# Nanobody variants against a BMC domain-containing protein from Chlorobiales

Target sequence: MSALGIVETKGFVGALEAANAMLKAGNVELVSKEAIGGGYVAVVVKGEQPAVKHAVEAGAIAAQRAGELISAHMLENPHEHLYRLLSKV

Starting nanobody, numbered sequentially like the target rather than by an antibody scheme: EVQLQASGGGFVQPGGSLRLSCAASGATSNLVVAGWFRQAPGKEREFVSAIGLSSPNVHYYADSVKGRFTISRDNSKNTVYLQMNSLRAEDTATYYCAWTRFGSGSGQTEYWGQGTQVTVSS

Predicted structure:
Amino acid sequence: MSALGIVETKGFVGALEAANAMLKAGNVELVSKEAIGGGYVAVVVKGEQPAVKHAVEAGAIAAQRAGELISAHMLENPHEHLYRLLSKV
Amino acid sequence: EVQLQASGGGFVQPGGSLRLSCAASGATSNLVVAGWFRQAPGKEREFVSAIGLSSPNVHYYADSVKGRFTISRDNSKNTVYLQMNSLRAEDTATYYCAWTRFGSGSGQTEYWGQGTQVTVSS
């Protein structure tokens, strides 16, 4: 299991822009898109730590370009069960 | 607890060049992205450029500045730069730097500088 990268946006367009940028910037897999409430969306990817860090950098920039970056996070060593929870909606 | 100091603005003729600097100090660990925004009087703040802080090949430019502006970073000084070439009157604005860090539950993940004025006058 690898690191998780998370970019939180306000609005669906920002989330799409962030997700697209994350997938193009690094060898990462999209794990989930979480509607948090209040129009906030979190995009979660997984991969090796260097790739996840690059992806979060690209996703955060894309969200800033859309005007709606809320937060950026990386979990370096997430517990195995966390991956399963994110994969089950 | 991240402090940003933007500098390098000034008065320049069209076609001229300026280099902006933005130095970060304080709790600078876990910084992710640094970028530049600008705001002309009576207009909304707009994105100019941004760069990834651990991967310098992750960078972006607004279409209006692409080919004329170059963003770069000096890790040893926690400083990001914007080299602005071929300046035009429409580039006149207050330029703000912004830095993003990984969140830790404290809430604040974006930090903004006070701005530096760039004036391009024919």

All structures and outcomes described here are model predictions, not experimental measurements.

## S to L at position 54, R to V at position 101, G to E at position 103

Given these mutations, the variant is expected to fall far short of the baseline, the best design so far, in binding the target. No reliable pose emerges, and the starting design is kept.

In that design, S54 in CDR2 rests against target K53 and hydrogen-bonds to target E57 through both backbone and side chain. In CDR3, R101 only grazes target A72, while the backbone of G103 bonds to target A72 and H73. Leucine lacks serine's hydroxyl, and glutamate may crowd a close backbone pairing, but their effects cannot be separated.

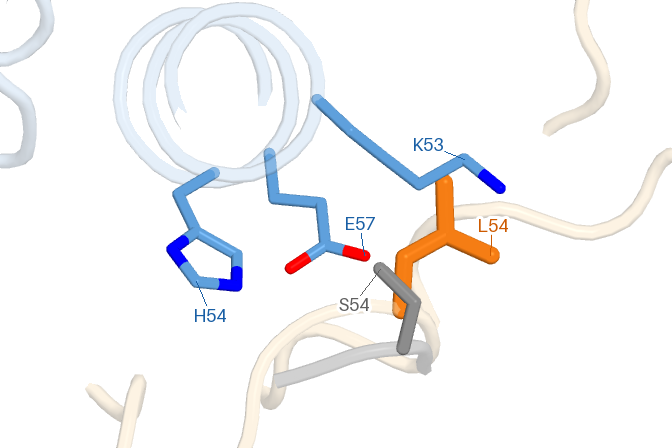
S to L at position 54, overlaid on the baseline pose near target K53, H54 and E57, with the old side chain gray, the new one orange and target residues blue. Here and below, any dashes link polar atoms that lie close in one sampled model; only those that persist from model to model count as bonds in the text.

## V to L at position 32, P to G at position 56, T to D at position 100

With these mutations in place, the binder is predicted to underperform the baseline badly. It has no dependable pose and is discarded.

Binder V32, in CDR1, lies against target E57, whereas P56 in CDR2 makes no lasting contact. T100 in CDR3 hydrogen-bonds to target Q64 and touches target L69. Aspartate would put a charge beside that hydrophobic leucine, and glycine may loosen CDR2; either could contribute.

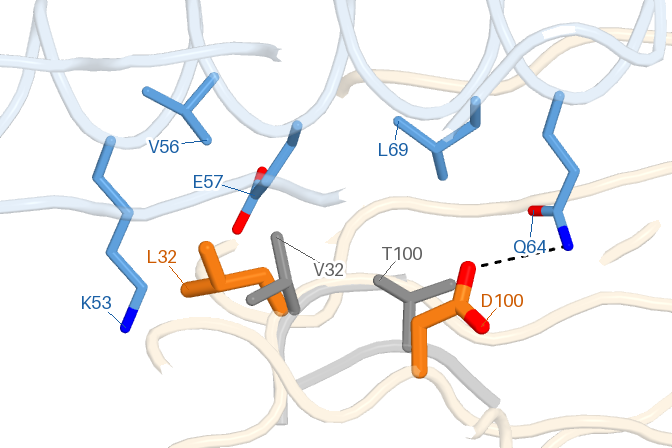
V to L at position 32 and T to D at position 100, with target V56, E57, Q64 and L69.

## G to R at position 52, V to P at position 58

For this pair of CDR2 mutations, the predicted outcome is a large loss of affinity. The model cannot place the variant with confidence, and the baseline stands.

Binder G52 sits just within reach of target E57 and I61, and V58 covers target E57 and A58, all on one helix. Arginine could in principle pair with the glutamate, but may be too long for this space. Proline at 58 also removes a backbone NH and could distort the loop.

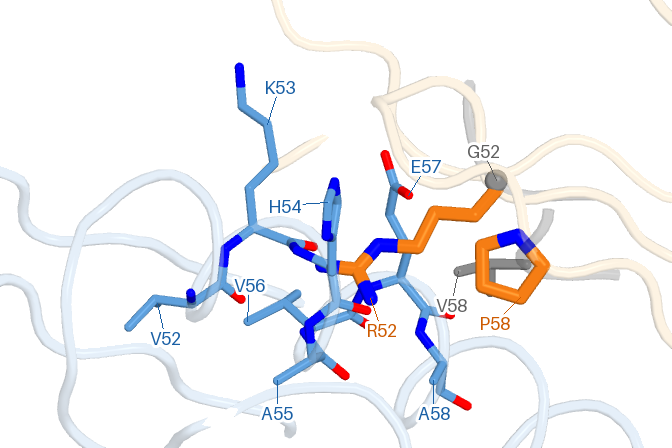
G to R at position 52 and V to P at position 58, overlaid on the baseline pose near target H54, E57 and A58.

## G to H at position 52, F to Y at position 102

These mutations are expected to weaken binding severely. No convincing complex forms, so neither is kept.

Histidine puts another bulky side chain where binder G52 skims target E57 and I61. Tyrosine adds only a hydroxyl to F102, the CDR3 ring lying on target V56, H73 and M74. Crowding at 52 is the more plausible explanation, although this variant does not isolate it.

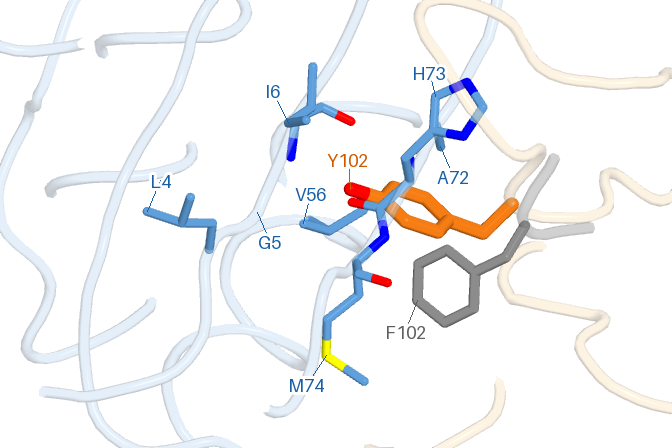
F to Y at position 102, overlaid on the baseline pose near target V56, A72, H73 and M74.

## G to P at position 52, E to T at position 110

Given these mutations, the variant is expected to surpass the baseline in binding the target, and it becomes the new baseline.

Binder P52 now sits firmly against target E57 and I61. Its compact ring may fill the gap left by glycine while stiffening CDR2. In CDR3, T110 gives up the glutamate's hydrogen bond to target Q64 and merely brushes target L69. Binder S55 loses its packing on target H54 and its backbone bond to target E57, and binder V58 also leaves that glutamate. The predicted gain therefore comes despite several lost contacts, and belongs to the pair.

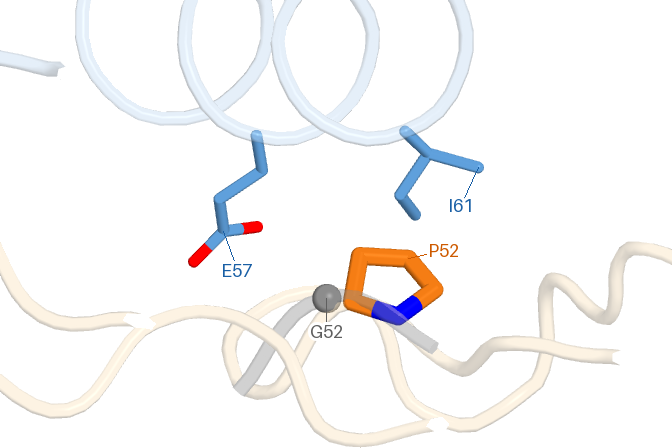
G to P at position 52, with target E57 and I61.

## V to F at position 32, T to S at position 100, F to Y at position 102

With these mutations in place, the binder is predicted to outperform the baseline, and all three are carried forward.

Where binder V32 reached only target E57, F32 spans target V56, E57, A60 and A72. A broad ring suits this largely nonpolar patch between helix and strand. Binder S100 keeps the hydrogen bond to target Q64. Y102 retains target H73 and M74 but exchanges target K53 and V56 for A72, so the two rings appear to share out the surface.

Elsewhere, T109 in CDR3 gains packing on target L69 and I70 and a bond to the latter's backbone, while framework F47 loses target Q64. Tyrosine at 102 is evidently compatible with this interface, which strengthens the suspicion against the earlier histidine at 52.

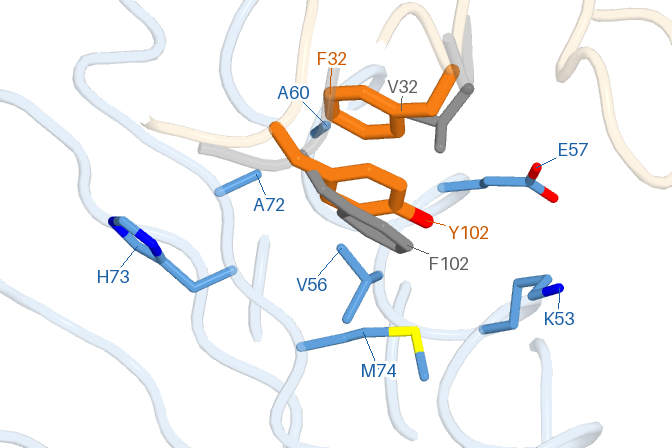
F to Y at position 102 and V to F at position 32, with target V56, E57, A60, A72, H73 and M74.

## F to G at position 32, L to R at position 53, S to R at position 55

The prediction for this combination is a steep loss of affinity, with no trustworthy pose. The baseline is unchanged.

Glycine removes the whole ring of binder F32, presumably leaving its patch uncovered. In CDR2, L53 lightly touches target E57 and S55 hydrogen-bonds to target H54. Two arginines here may crowd the helix and approach the positive charge of target K53.

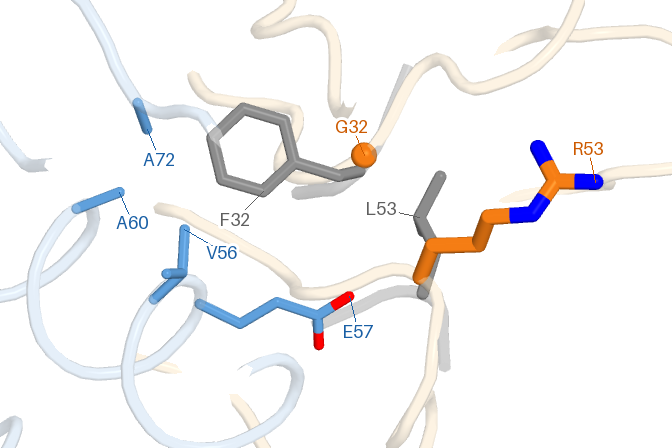
F to G at position 32 and L to R at position 53, with target V56, E57, A60 and A72.

## P to K at position 52, S to N at position 100, Y to K at position 102, T to H at position 109

Together, these mutations are expected to weaken binding greatly. The pose becomes uncertain, and the variant is dropped.

Flexible, charged lysines replace two binder rings, P52 against target E57 and Y102 against target A72, H73 and M74. The other mutations enlarge S100 and T109, small residues that bond to target Q64 and the backbone of target I70. Lost shape complementarity is a reasonable inference, though no single site can be blamed.

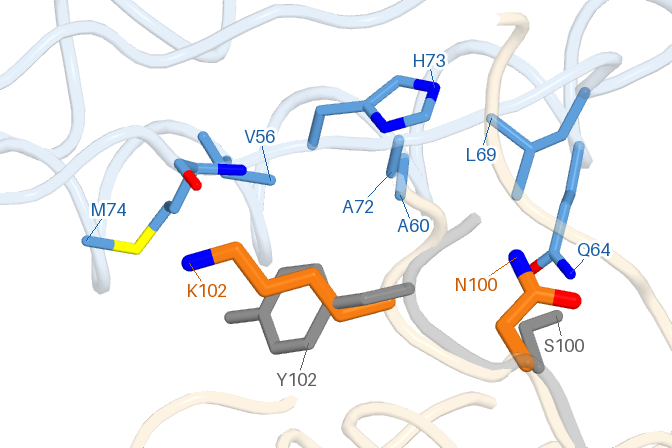
Y to K at position 102 and S to N at position 100, overlaid on the baseline pose near target Q64, L69, A72, H73 and M74.

## F to A at position 32, S to N at position 100, G to R at position 103, T to E at position 110

Given these mutations, the variant is expected to bind far less well than the baseline. It lacks a credible pose and is rejected.

Alanine probably cannot cover the patch beneath binder F32. Asparagine lengthens the partner of target Q64 at position 100, and arginine adds bulk where binder G103 pairs with the backbone of target A72. Binder T110 only skirts target Q64 and L69, and restoring its original glutamate does not rescue the combination.

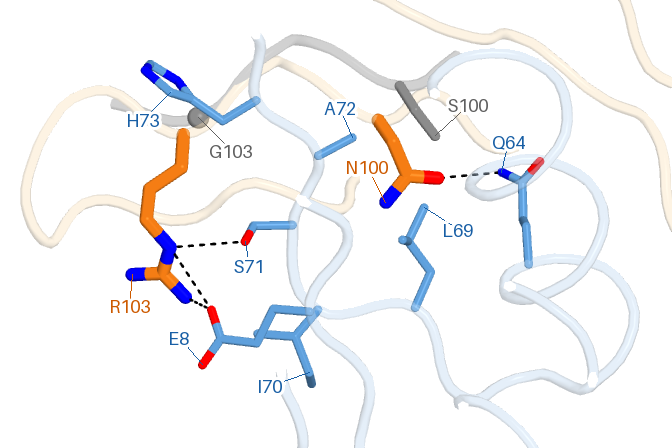
G to R at position 103 and S to N at position 100, with target Q64, L69, A72 and H73.

## P to R at position 52, L to F at position 53, G to V at position 103, T to D at position 109

With these mutations in place, the binder is predicted to trail the baseline by a wide margin. No pose is well supported, and the baseline remains.

Binder P52 and L53 both grow beside target E57, risking crowding against the helix. Along the target strand, branched valine may disturb binder G103's pairing with target A72. Aspartate also replaces binder T109, whose methyl group and hydroxyl suit target L69 and the backbone of target I70; a carboxylate would ordinarily have no hydrogen to donate there.

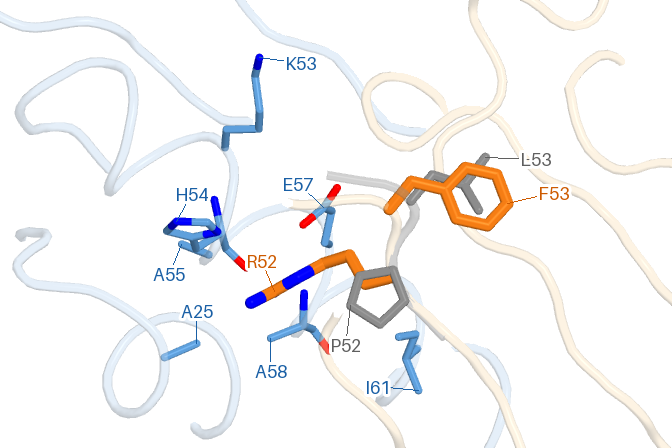
P to R at position 52 and L to F at position 53, overlaid on the baseline pose near target K53, H54, E57 and I61.

## F to L at position 32, P to G at position 52, Y to F at position 102

Here the predicted outcome is a large drop in affinity. The variant still docks, but is not retained.

Binder L32 keeps target V56 and E57 but no longer reaches target A60 or A72, and G52 only grazes the helix. F102 shifts from target A72 back to target K53 and V56. Binder S55 and V58 recover contacts with target E57, while the backbone of framework Y61 loses a bond to target R65. The recovered contacts apparently cannot compensate, consistent with a preference for rings at 32 and 52.

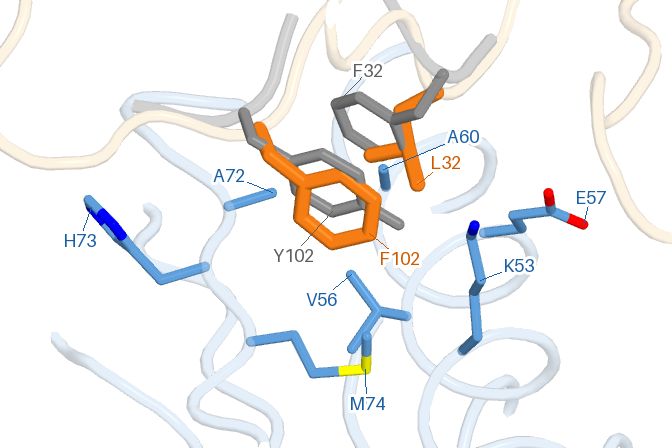
Y to F at position 102 and F to L at position 32, with target K53, V56, E57, A60 and A72.

## F to A at position 32, Y to F at position 102, G to E at position 103

These mutations are expected to impair binding heavily. The binding mode is unresolved, and the baseline is kept.

Phenylalanine at binder position 102 has docked well before, so suspicion falls on the other mutations. Alanine strips away most of the side chain covering target V56, E57, A60 and A72, and glutamate may obstruct binder G103's backbone approach to that same A72.

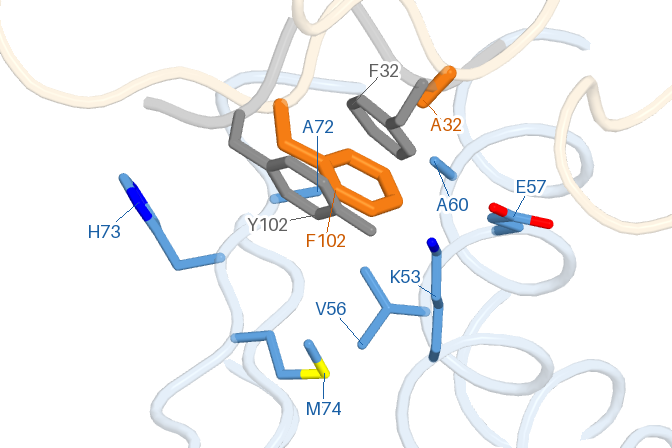
Y to F at position 102 and F to A at position 32, with target V56, A60, A72, H73 and M74.

## S to I at position 54, S to R at position 100, Y to Q at position 102, G to T at position 103

Given these mutations, the variant is expected to fall well below the baseline in binding the target. Its placement is unreliable, and it is set aside.

Isoleucine cannot reproduce binder S54's side-chain bond to target E57. In CDR3, arginine greatly lengthens the residue facing target Q64, glutamine removes the ring over target H73 and M74, and threonine adds a branch at the backbone pairing with target A72. Both sides of the interface are probably disturbed.

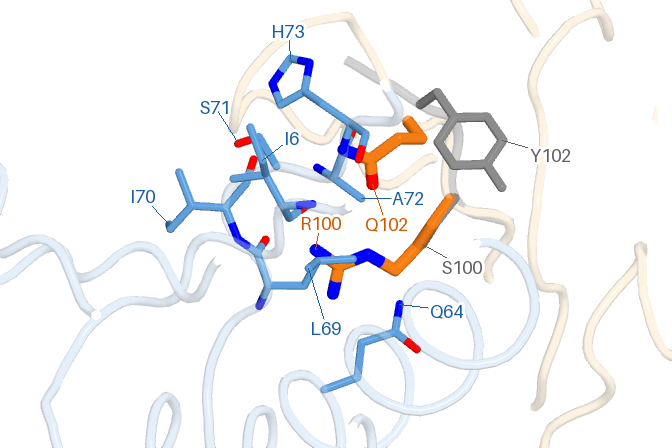
Y to Q at position 102 and S to R at position 100, overlaid on the baseline pose near target Q64, L69, A72 and H73.

## P to G at position 52, S to F at position 100, Y to F at position 102, T to E at position 110

With these mutations in place, the binder is predicted to underperform the baseline greatly, and it is not carried forward.

Binder F100 leans on target Q64 but cannot hydrogen-bond to it, and G52 largely withdraws from target E57. The contacts at 102 and 110 are unchanged. Binder S55 and Y61 lose their bonds to target H54 and R65, respectively, and binder T109 slips off target L69. The losses of the hydroxyl at 100 and the ring at 52 are plausible causes.

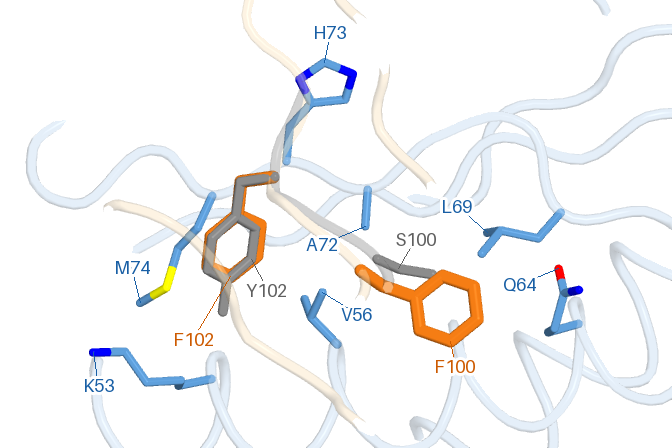
Y to F at position 102 and S to F at position 100, with target Q64, L69, A72, H73 and M74.

## S to A at position 55, S to T at position 100, G to R at position 105, T to Y at position 110

For this combination, the predicted outcome is a gain of affinity, making it the new baseline.

Binder A55 trades a hydrogen bond to target H54 for packing against it, and its backbone bonds to target E57, as does that of binder L53. T100 preserves the bond to target Q64. Y110 packs against this glutamine, which threonine hardly reached, and binder F47 returns to it, although Y61 loses its bond to target R65. Aromatic rings can lie favorably against a flat amide, which may help here. R105 in CDR3, like the glycine before it, makes no persistent contact, so any contribution it makes is unexplained.

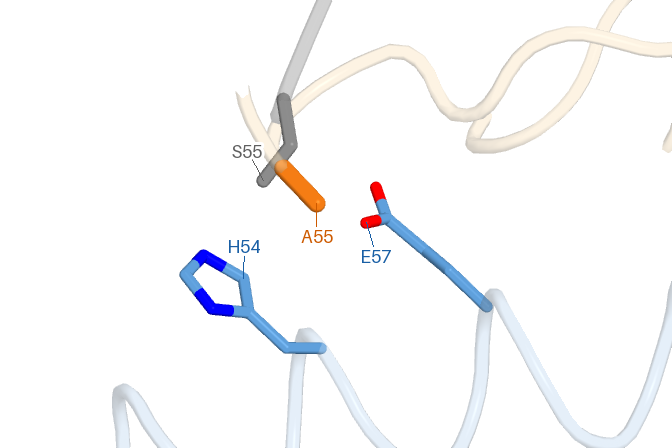
S to A at position 55, with target H54 and E57.

## F to G at position 32, I to L at position 51, L to I at position 53, T to V at position 109

These mutations are expected to weaken binding sharply. No firm pose is found, and the baseline holds.

The CDR2 mutations are conservative: binder I51 scarcely meets target I61, and L53 bonds to target E57 through its backbone. More suspect are the removal of binder F32's ring and the valine at 109, which mimics threonine's shape beside target L69 but lacks a hydroxyl for the backbone of target I70.

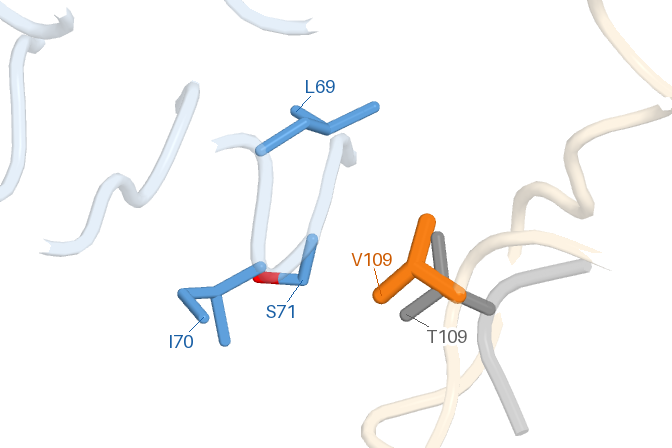
T to V at position 109, with target L69, I70 and S71.

## S to W at position 54, P to S at position 56

Given this pair, the variant is expected to fall far short of the baseline in binding the target, and it is not adopted.

Binder W54 keeps the backbone bond to target E57 but loses the side-chain bond and the packing on target K53. S56, like the proline, stays peripheral near target H54. Binder A55 gains a backbone bond to that histidine, but binder V33 and L53 lose their contacts with target E57. Tryptophan's bulk, perhaps with a more flexible loop, appears to unsettle the network around the glutamate.

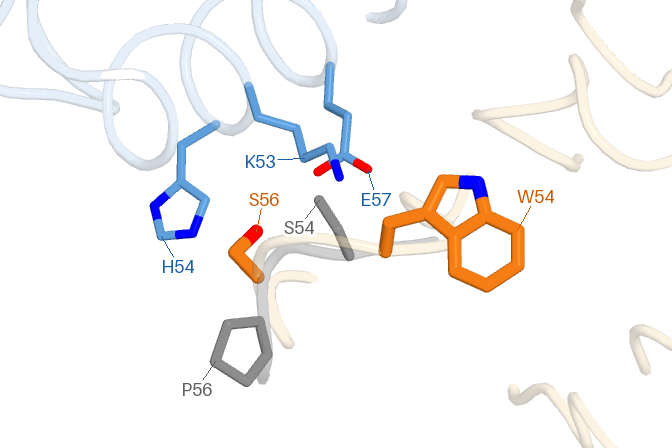
S to W at position 54 and P to S at position 56, with target K53, H54 and E57.

## What the predictions favor

The best design is the variant that introduced A55, T100, R105 and Y110, retaining F32, P52 and Y102 from earlier baselines. Its modelled interface is confident, and it is predicted to bind far better than the starting nanobody.

Final sequence: EVQLQASGGGFVQPGGSLRLSCAASGATSNLFVAGWFRQAPGKEREFVSAIPLSAPNVHYYADSVKGRFTISRDNSKNTVYLQMNSLRAEDTATYYCAWTRYGSRSGQTYYWGQGTQVTVSS

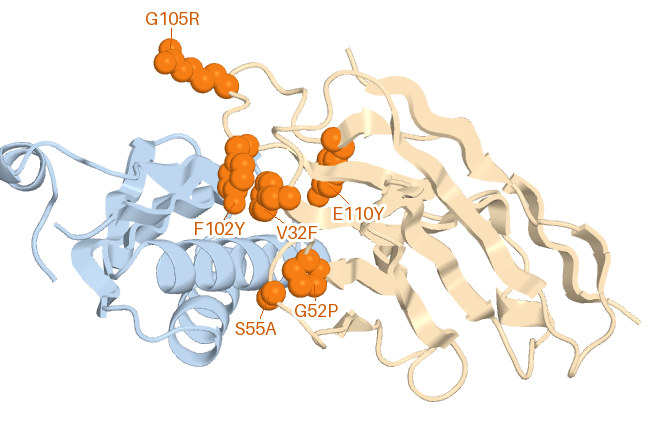
The final complex, with the target pale blue, the binder pale orange and side chains that differ from the start as orange spheres.

Because mutations always came in groups, individual preferences remain inferences. Along the target helix, the predictions favor a compact CDR2 around target E57: proline at binder position 52, serine's hydroxyl at 54 and a small residue at 55, with the backbone of 53 to 55 supplying hydrogen bonds. Binder V33, F47, A50, P52 and Y60 cover hydrophobic target I61, while phenylalanine at binder position 32 bridges helix and strand.

At target Q64, they favor a small hydroxyl-bearing residue at binder position 100, with aromatic packing from F37, F47 and Y110. Along the target strand, they favor an aromatic ring at binder position 102, glycine at 103 for backbone pairing with target A72, and threonine at 109 for target L69 and I70.

The predictions argue against shrinking binder position 32, placing long or bulky side chains at 52, 54 or 100, removing the ring at 102 or the hydroxyl at 109, and adding any side chain at 103. Although target E57 is central, every variant that placed arginine or lysine in the neighboring CDR2 is predicted to bind much worse, suggesting that close fit and hydrogen bonding serve this site better than added positive charge.